Student: One residue stands out on this target, the tail terminator protein: Trp21, a large aromatic side chain in a loop, beside strands that carry Asn34, Ser36 and Leu53. I want to learn what a small binder needs here. These are the sequences.

Target, tail terminator protein: MTLNKRIIEALESLGLPVVPWMDTQQYERCLIFNYSALPTGHADDTPAFELYLVQVHYICPSGYNSLTERKAVKRALFQAGFSWPEETPANDSAQKNRGNKQHYVFECQWLEGTDDGADEC

Starting binder, 92 residues: PRLTREEIIEFYRLVNRFYFSRFLGVEPSAAEFERFIEELPRRVAERFGDKAPLFGVGEFDFDRYREEGYSNHEIFQLYMQHQLRNAARYLQ

Here is the predicted structure of the unmutated complex.
Amino acid sequence: MTLNKRIIEALESLGLPVVPWMDTQQYERCLIFNYSALPTGHADDTPAFELYLVQVHYICPSGYNSLTERKAVKRALFQAGFSWPEETPANDSAQKNRGNKQHYVFECQWLEGTDDGADEC
Amino acid sequence: PRLTREEIIEFYRLVNRFYFSRFLGVEPSAAEFERFIEELPRRVAERFGDKAPLFGVGEFDFDRYREEGYSNHEIFQLYMQHQLRNAARYLQ
Repeated sequence: MTLNKRIIEALESLGLPVVPWMDTQQYERCLIFNYSALPTGHADDTPAFELYLVQVHYICPSGYNSLTERKAVKRALFQAGFSWPEETPANDSAQKNRGNKQHYVFECQWLEGTDDGADEC
Repeated sequence: PRLTREEIIEFYRLVNRFYFSRFLGVEPSAAEFERFIEELPRRVAERFGDKAPLFGVGEFDFDRYREEGYSNHEIFQLYMQHQLRNAARYLQ
């Protein structure tokens, strides 16, 4: 199973659009994710793992009561096997065309063994 | 020179937050992307001081990928992966 699919399946129970990388549809309330791999070493000189650094961006209207959904995002990622997400409010200064929106960033990690890549696209 | 895992994670967080806070819903124009690239060394230096060169911010060939037909968003993804691989060479 790809990491894209793992993230989408983890978050789909929240009932929000979950999109990779960039929200070109300009949804009012959504989750947008990205990730990058950091190779990490172990007992031999060859890395046995890749550490995926994951960001999930949560957007909702300024008047929306976001607390329950923000808690649900963290729990859903953790239940799917991601590390406990760190939540940070984001600075909106550069994204003014989205209006008065809330923006939170959830940052977590996924550790994957190097032999798993043979089974995935 | 050496980097901790936590410093590499913070570099990823800094640069990704910088990019996606600006371009989350709209892919950057060529001019916007060039400005973003020009701002990166200053942002990284403000956070990492003397360690900033270990992230190799000026070593990625953005023009090559543009000539190969990649979008600026795809080029940013390739850039981030490249920088993390470079930083891993200095991991303690």

How far can I trust what we say about them?

Tutor: Treat it all as prediction: the structures and the binding outcomes alike are computed from modeled complexes, and nothing is measured. The binder's helix 1 lies across the target's strands, and its helix 5 reaches Trp21, Ser36 and Leu53. Each trial changes the best design so far, and a mutation is kept only if the new design ranks higher.

Student: The first trial puts leucine in place of the binder's Tyr12 and isoleucine in place of its Phe23. Tyr12, in helix 1, hydrogen-bonds to the target's Asn34 and to the backbone of Leu53, and rests against Ser36, Leu53 and Gln55. Phe23, at the end of that helix, has no steady target contact. What happens?

Tutor: Predicted binding is reduced, so the starting design stays the best so far. Leu12 keeps only Leu53, and Ile23 merely grazes the target's Met22. Leucine is smaller than tyrosine and has no ring, which probably leaves this strand surface poorly covered, though the change at 23 may contribute.

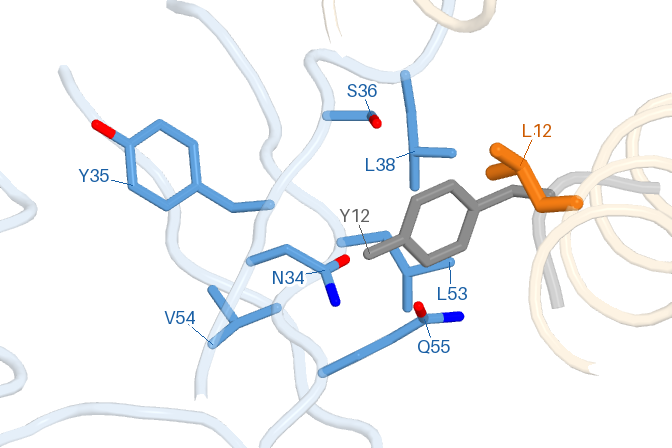
Leucine (orange) in place of the binder's Tyr12 (gray), near the target's Asn34, Ser36, Leu53 and Gln55 (blue). The close-ups each come from a single predicted structure, whose polar contacts are dashed; the text follows the consensus of the predictions, so the two can differ.

Student: Next, lysine in place of Gln77. This helix 5 residue lies against the target's Trp21. Does a positive charge suit that spot?

Tutor: The mutation is expected to hurt, with some doubt about the call, and it is not kept. Lys77 still lies against Trp21, while the binder's Tyr12 loses its contact with the target's Gln55. Those contacts don't really explain the lower rank.

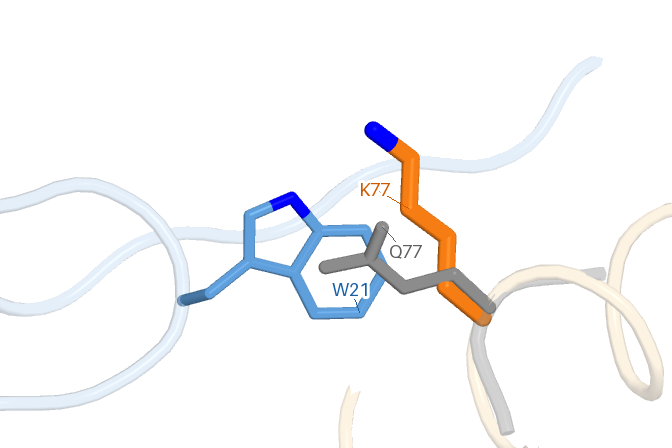
Lysine in place of the binder's Gln77, beside the target's Trp21.

Student: The third trial has tyrosine in place of Leu84, further along helix 5. The leucine sits against the target's Ser36 and Leu53. Could a larger side chain cover more?

Tutor: The design ranks lower, and Leu84 stays. Tyr84 touches Ser36 but no longer Leu53, even as the binder's Leu91 picks up the target's Thr40. The likely reason is size: a bulky ring seems to fit less well than leucine beside Leu53.

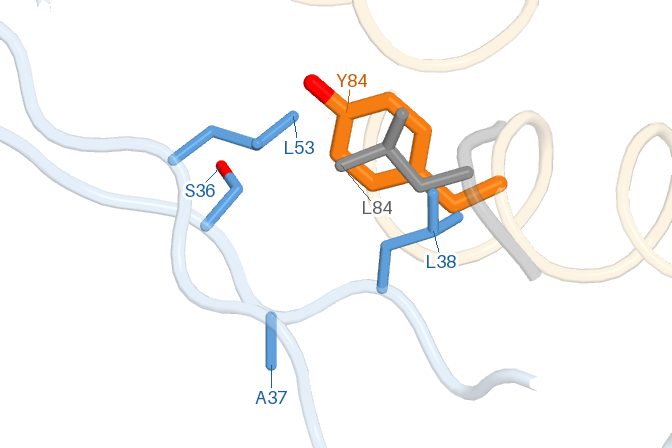
Tyrosine in place of the binder's Leu84, near the target's Ser36, Ala37, Leu38 and Leu53.

Student: Now two mutations together: phenylalanine in place of Tyr12, and isoleucine in place of Leu24. We know Tyr12's contacts. Leu24, in the loop after helix 1, touches the target's Ile59 and His103.

Tutor: Together they are predicted to boost binding, and both carry forward. Phe12 gives up the hydrogen bonds but covers Ser36, Leu53, Val54 and Gln55. Ile24 now meets Ile32, His57, Arg98 and His103, and the binder's Ser21 gains a hydrogen bond to the target's Asp92. Broader nonpolar contact is a plausible reason, but the trial can't divide the credit.

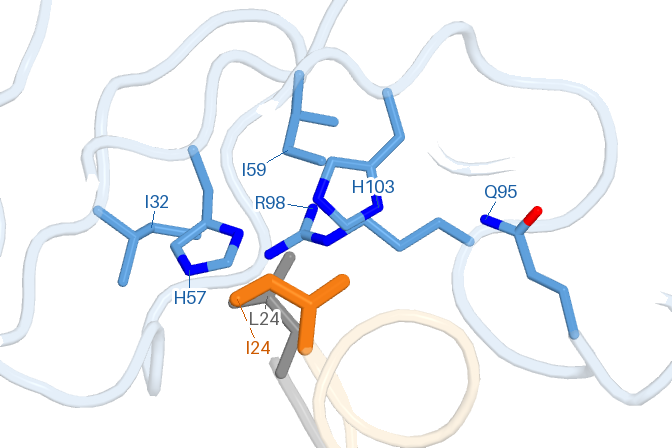
Isoleucine in place of the binder's Leu24, among the target's Ile32, His57, Ile59, Arg98 and His103.

Student: On that design, lysine replaces Met80 in helix 5. The methionine only grazes the target's Ser36.

Tutor: Predicted binding is reduced, so Met80 remains. Lys80 does form a hydrogen bond to Ser36, but the one between the binder's Ser21 and Asp92 disappears. Perhaps the new bond doesn't repay the cost of drawing a charged group away from water.

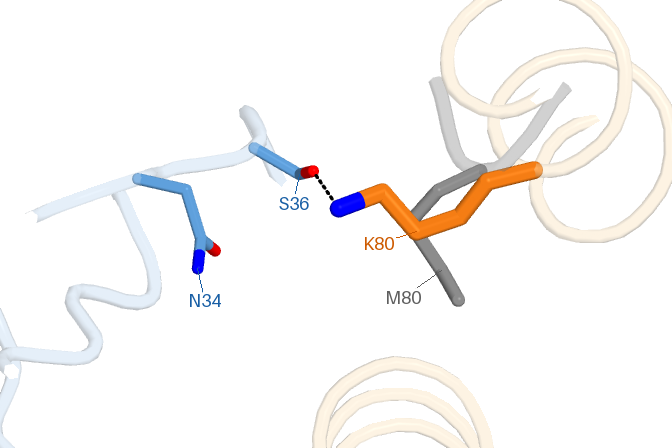
Lysine in place of the binder's Met80, near the target's Asn34 and Ser36.

Student: The sixth trial pairs leucine in place of Arg5 with leucine in place of Ile24. Arg5, near the start of helix 1, lies along the target's Leu51. Ile24 has the contacts you just listed.

Tutor: This pair ranks higher and becomes the best design so far. Leu5 still covers Leu51, and Leu24 meets Ile32, His57 and Ile59, with a bond between its backbone and that of the target's Asp23. The binder's Ser21 loses Asp92, so not every contact improves. An uncharged side chain may suit Leu51 better than arginine does, but the two changes aren't separated.

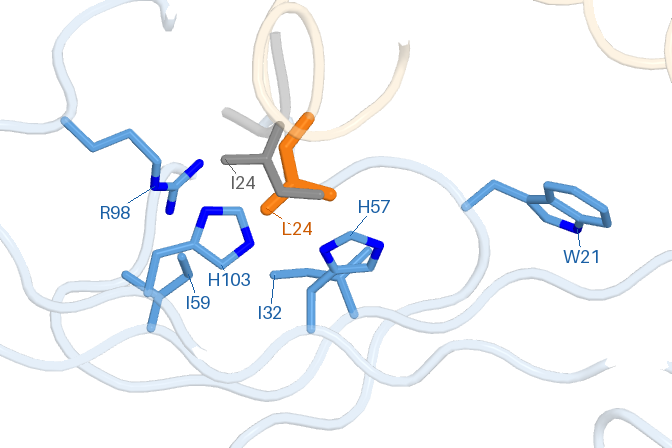
Leucine in place of the binder's Ile24, near the target's Trp21, Ile32, His57, Ile59, Arg98 and His103.

Student: Position 12 changes again, with tyrosine in place of Phe12, alongside tyrosine in place of Leu24. Phe12 currently covers the target's Ser36, Leu53 and Gln55.

Tutor: The pair is predicted to diminish binding and is dropped. Tyr12 regains its hydrogen bonds to Asn34 and the backbone of Leu53. Tyr24 bonds to Gln95 and lies against Ile59, Arg98 and His103, but leaves Ile32 and His57. One possible reason is that tyrosine is too large and polar for the pocket at 24. This trial alone can't clear or blame Tyr12.

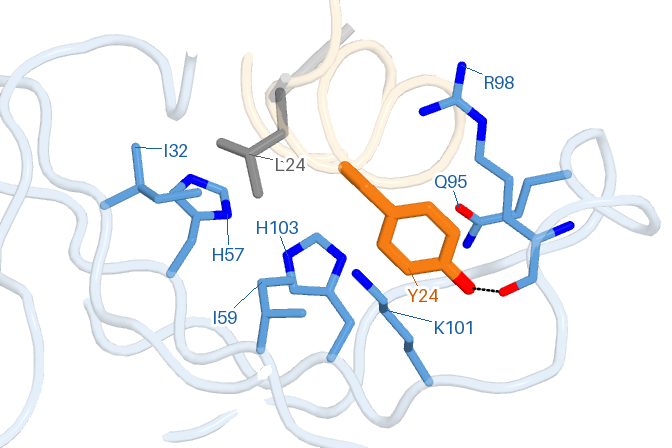
Tyrosine in place of the binder's Leu24, near the target's Ile32, His57, Ile59, Gln95, Arg98 and His103.

Student: Next come proline in place of Ser21 and lysine in place of Glu27. Ser21, late in helix 1, lightly touches several target residues, including Asp92 and His103. Glu27, in the loop, only brushes Met22.

Tutor: The double change ranks lower, and neither mutation is kept. Pro21 rests more firmly on Asp92, while Lys27 has no steady target contact. The contacts offer no clear explanation, and we can't tell which change matters more.

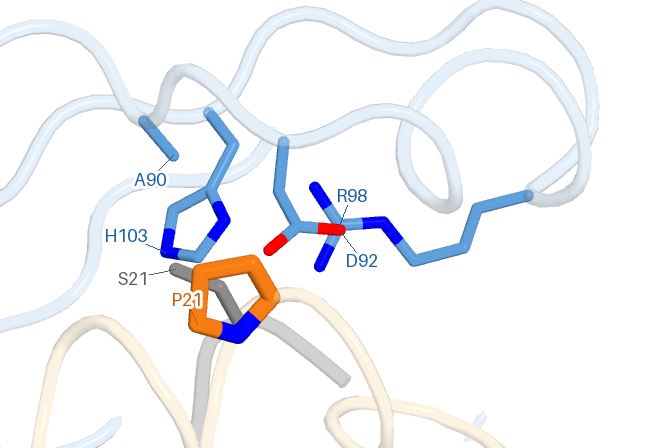
Proline in place of the binder's Ser21, near the target's Ala90, Asp92, Arg98 and His103.

Student: In the ninth trial, histidine replaces Arg13. That helix 1 arginine forms salt bridges with the target's Glu86 and Glu107. Surely that matters?

Tutor: Predicted binding is essentially unchanged, so the arginine stays by default. His13 gives up both salt bridges but hydrogen-bonds to Gln55 through its side chain and its backbone, and still touches Glu107. Nearby, the binder's Arg17 loses its hydrogen bond to Thr88. The new polar contacts may roughly offset the lost charge pairing.

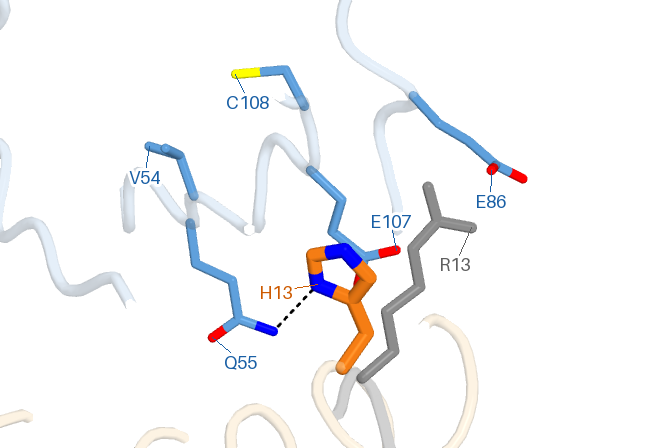
Histidine in place of the binder's Arg13, near the target's Val54, Gln55, Glu86 and Glu107.

Student: Back to position 84, this time with proline in place of Leu84, which still touches the target's Ser36 and Leu53.

Tutor: The mutation is expected to hurt, and the leucine stays. Pro84 keeps Ser36 but loses Leu53, and the binder's Gln81 loses its hydrogen bond to the backbone of Ala37. Proline is smaller than leucine and fits poorly within a helix, so both the contact and the local shape may suffer.

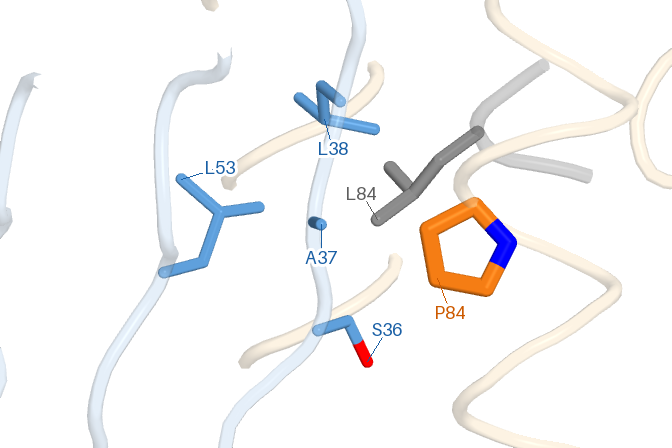
Proline in place of the binder's Leu84, near the target's Ser36, Ala37, Leu38 and Leu53.

Student: Now a big reduction in size: alanine in place of Phe20. This helix 1 residue lies against the target's Asn34 and His57.

Tutor: The alanine design ranks higher and is carried forward. Ala20 rests on Trp21, the binder's Tyr19 also reaches Trp21, and Ser21 settles on Asp92. A smaller side chain probably lets the helix sit better around the tryptophan.

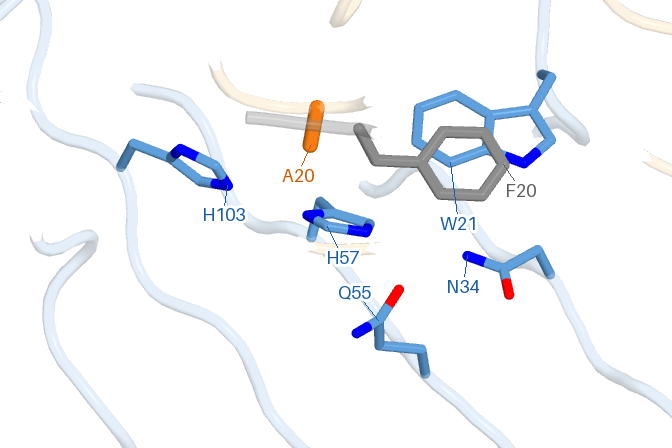
Alanine in place of the binder's Phe20, near the target's Trp21, Asn34, Gln55, His57 and His103.

Student: With Ala20 in place, tyrosine again replaces Leu84, which now touches Ser36.

Tutor: Predicted binding is strongly reduced, and Leu84 remains. The binder shifts on the target. Tyr84 moves onto Ala37, Leu38 and Pro39, with a hydrogen bond to the backbone of Leu38, while Phe12 loses Gln55 and Ser21 loses Asp92. As before, the ring is probably too bulky for this place.

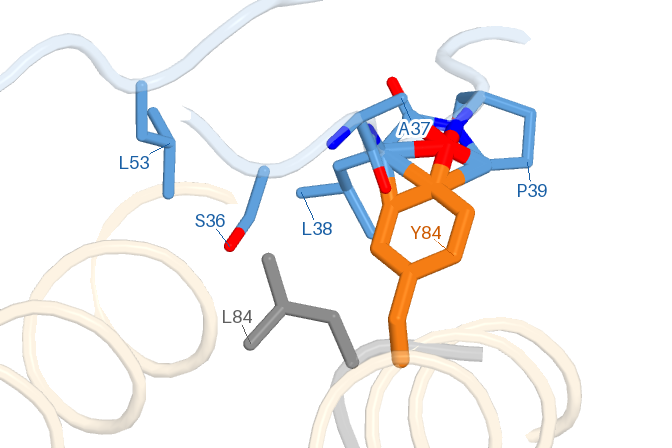
Tyrosine in place of the binder's Leu84 in the design with Ala20, near the target's Ser36, Ala37, Leu38, Pro39 and Leu53.

Student: Two aromatic residues change next: histidine in place of Tyr19 and proline in place of Phe76. Tyr19 lies against the target's Trp21, and Phe76, in helix 5, lightly touches it.

Tutor: Together they are predicted to diminish binding, so both originals stay. Neither His19 nor Pro76 has a steady target contact. The binder's Phe23 moves onto Trp21, but Ile9 loses Leu53 and Leu24 loses Ile32. Losing aromatic cover over the tryptophan is a reasonable explanation, though the two positions aren't separated.

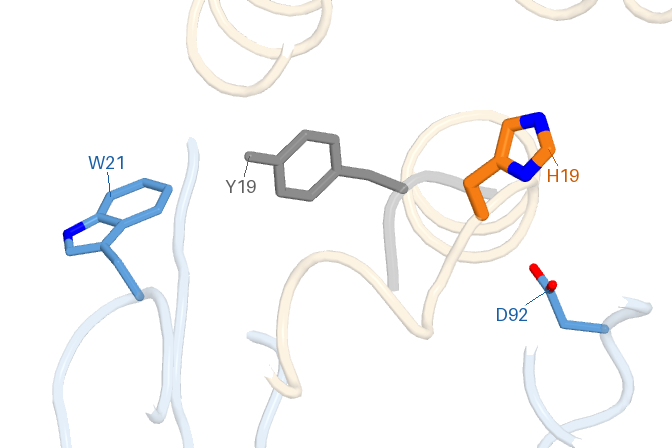
Histidine in place of the binder's Tyr19, near the target's Trp21 and Asp92.

Student: The fourteenth trial puts tyrosine in place of Phe12 and isoleucine in place of Leu24. Phe12 covers the target's Tyr35, Ser36, Leu53, Val54 and Gln55. Leu24 touches Trp21, Ile32, His57, Ile59 and His103.

Tutor: This combination is predicted to boost binding, and it becomes the best design so far. Tyr12 keeps all that cover and adds hydrogen bonds to Asn34 and to the backbones of Asn34, Leu53 and Gln55. Ile24 keeps the same neighbors, and its backbone bonds to Arg98. Keeping the nonpolar contact while adding polar ones may be the advantage, but the credit is shared.

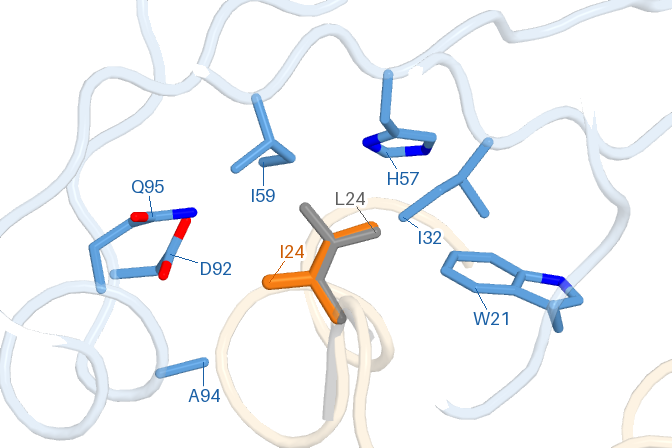
Isoleucine in place of the binder's Leu24 in the design with Ala20, near the target's Trp21, Ile32, His57, Ile59, Asp92, Ala94 and Gln95.

Student: Now histidine in place of Arg17. This helix 1 arginine hydrogen-bonds to the target's Thr88 and forms a salt bridge with Glu107.

Tutor: The histidine design ranks lower, so Arg17 stays. His17 hydrogen-bonds to Glu107 and touches Val105, but it loses Thr88. Histidine is shorter and less reliably charged, which may be why it can't serve both partners.

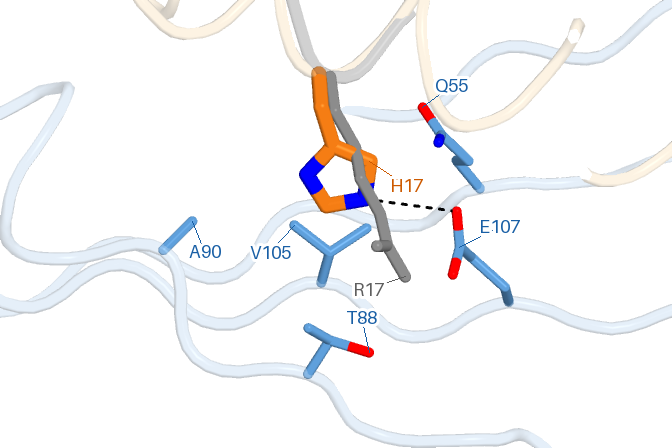
Histidine in place of the binder's Arg17, near the target's Gln55, Thr88, Ala90, Val105 and Glu107.

Student: Would lysine in place of Arg17 do, since it keeps the positive charge?

Tutor: Predicted binding is strongly reduced, and the arginine stays again. Lys17 only grazes Gln55, Thr88 and Glu107, and the binder's Gln77 loses its hydrogen bonds to Trp21 and the backbone of Tyr35. Charge alone seems not to be enough: lysine has fewer hydrogen-bonding groups than arginine.

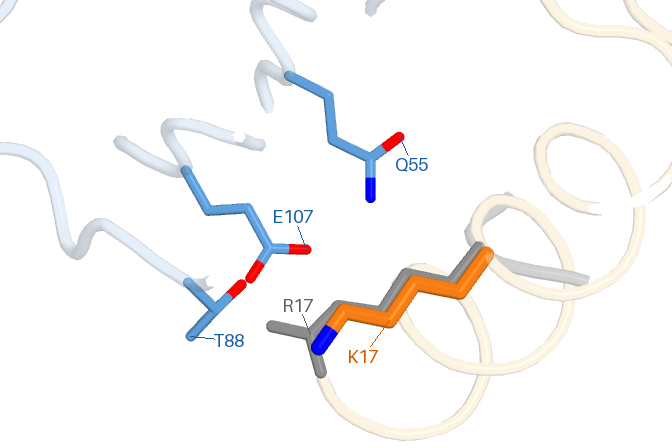
Lysine in place of the binder's Arg17, near the target's Gln55, Thr88 and Glu107.

Student: And phenylalanine in place of Ala20, together with alanine in place of Leu78? Ala20 rests on Trp21, while Leu78, in helix 5, has no steady target contact.

Tutor: The pair ranks far lower and is not kept. Phe20 touches Trp21 and Asn34, but Tyr12 loses its hydrogen bonds to the backbones of Asn34 and Gln55. Bulk at 20 may disturb its neighbors, as the earlier change to alanine suggests, but the loss of Leu78 could also contribute.

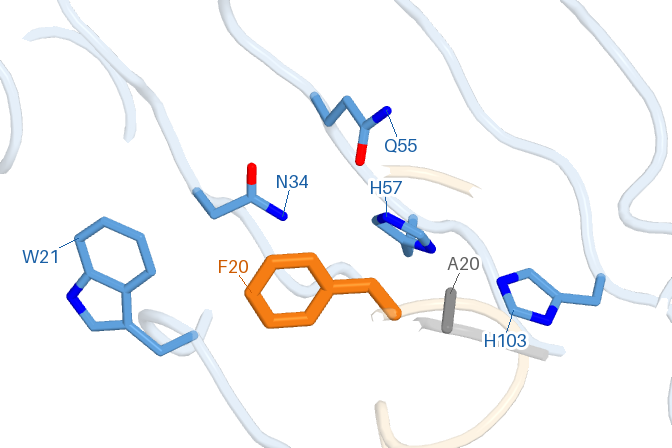
Phenylalanine in place of the binder's Ala20, near the target's Trp21, Asn34, Gln55, His57 and His103.

Student: So which design stands at the end?

Tutor: The one from the fourteenth trial. It ranks far higher than the starting design and differs from it at three positions: Leu5, Ala20 and Ile24. Position 12 went to phenylalanine and came back to tyrosine.

Final binder: PRLTLEEIIEFYRLVNRFYASRFIGVEPSAAEFERFIEELPRRVAERFGDKAPLFGVGEFDFDRYREEGYSNHEIFQLYMQHQLRNAARYLQ

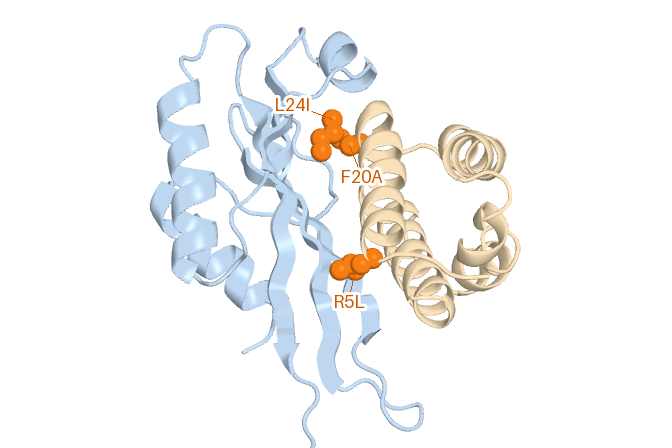
The whole final complex, with the target in pale blue, the binder in pale orange, and the side chains that differ from the start as orange spheres.

Student: What does this target want from a binder, then?

Tutor: The predictions favor a small side chain at 20, so that helix 1 can settle beside Trp21, with Tyr19, Phe76 and Gln77 around that tryptophan. The evidence for 19 and 76 comes from one joint trial, and the case against lysine at 77 is tentative.

At 12, they favor a large aromatic side chain over the strand residues Ser36, Leu53 and Gln55. Tyrosine adds hydrogen bonds around Asn34, but phenylalanine also appears in designs that rank well, so the choice between them is unsettled. At 24, leucine or isoleucine suits the pocket formed by Ile32, His57 and Ile59, whereas tyrosine appears only in a pair that ranks lower. Leucine at 5 looks favorable against Leu51, though it was tested only alongside a change at 24.

Arginine at 17 is the clearest polar requirement, serving Thr88 and Glu107 where histidine and lysine both fall short. Position 13 is more tolerant, since histidine ranks about level with arginine. At 84, keep leucine against Ser36 and Leu53: tyrosine ranks lower twice, and proline does too. Finally, avoid lysine at 80, even though it gains a hydrogen bond. A new contact helps only if the rest of the interface holds.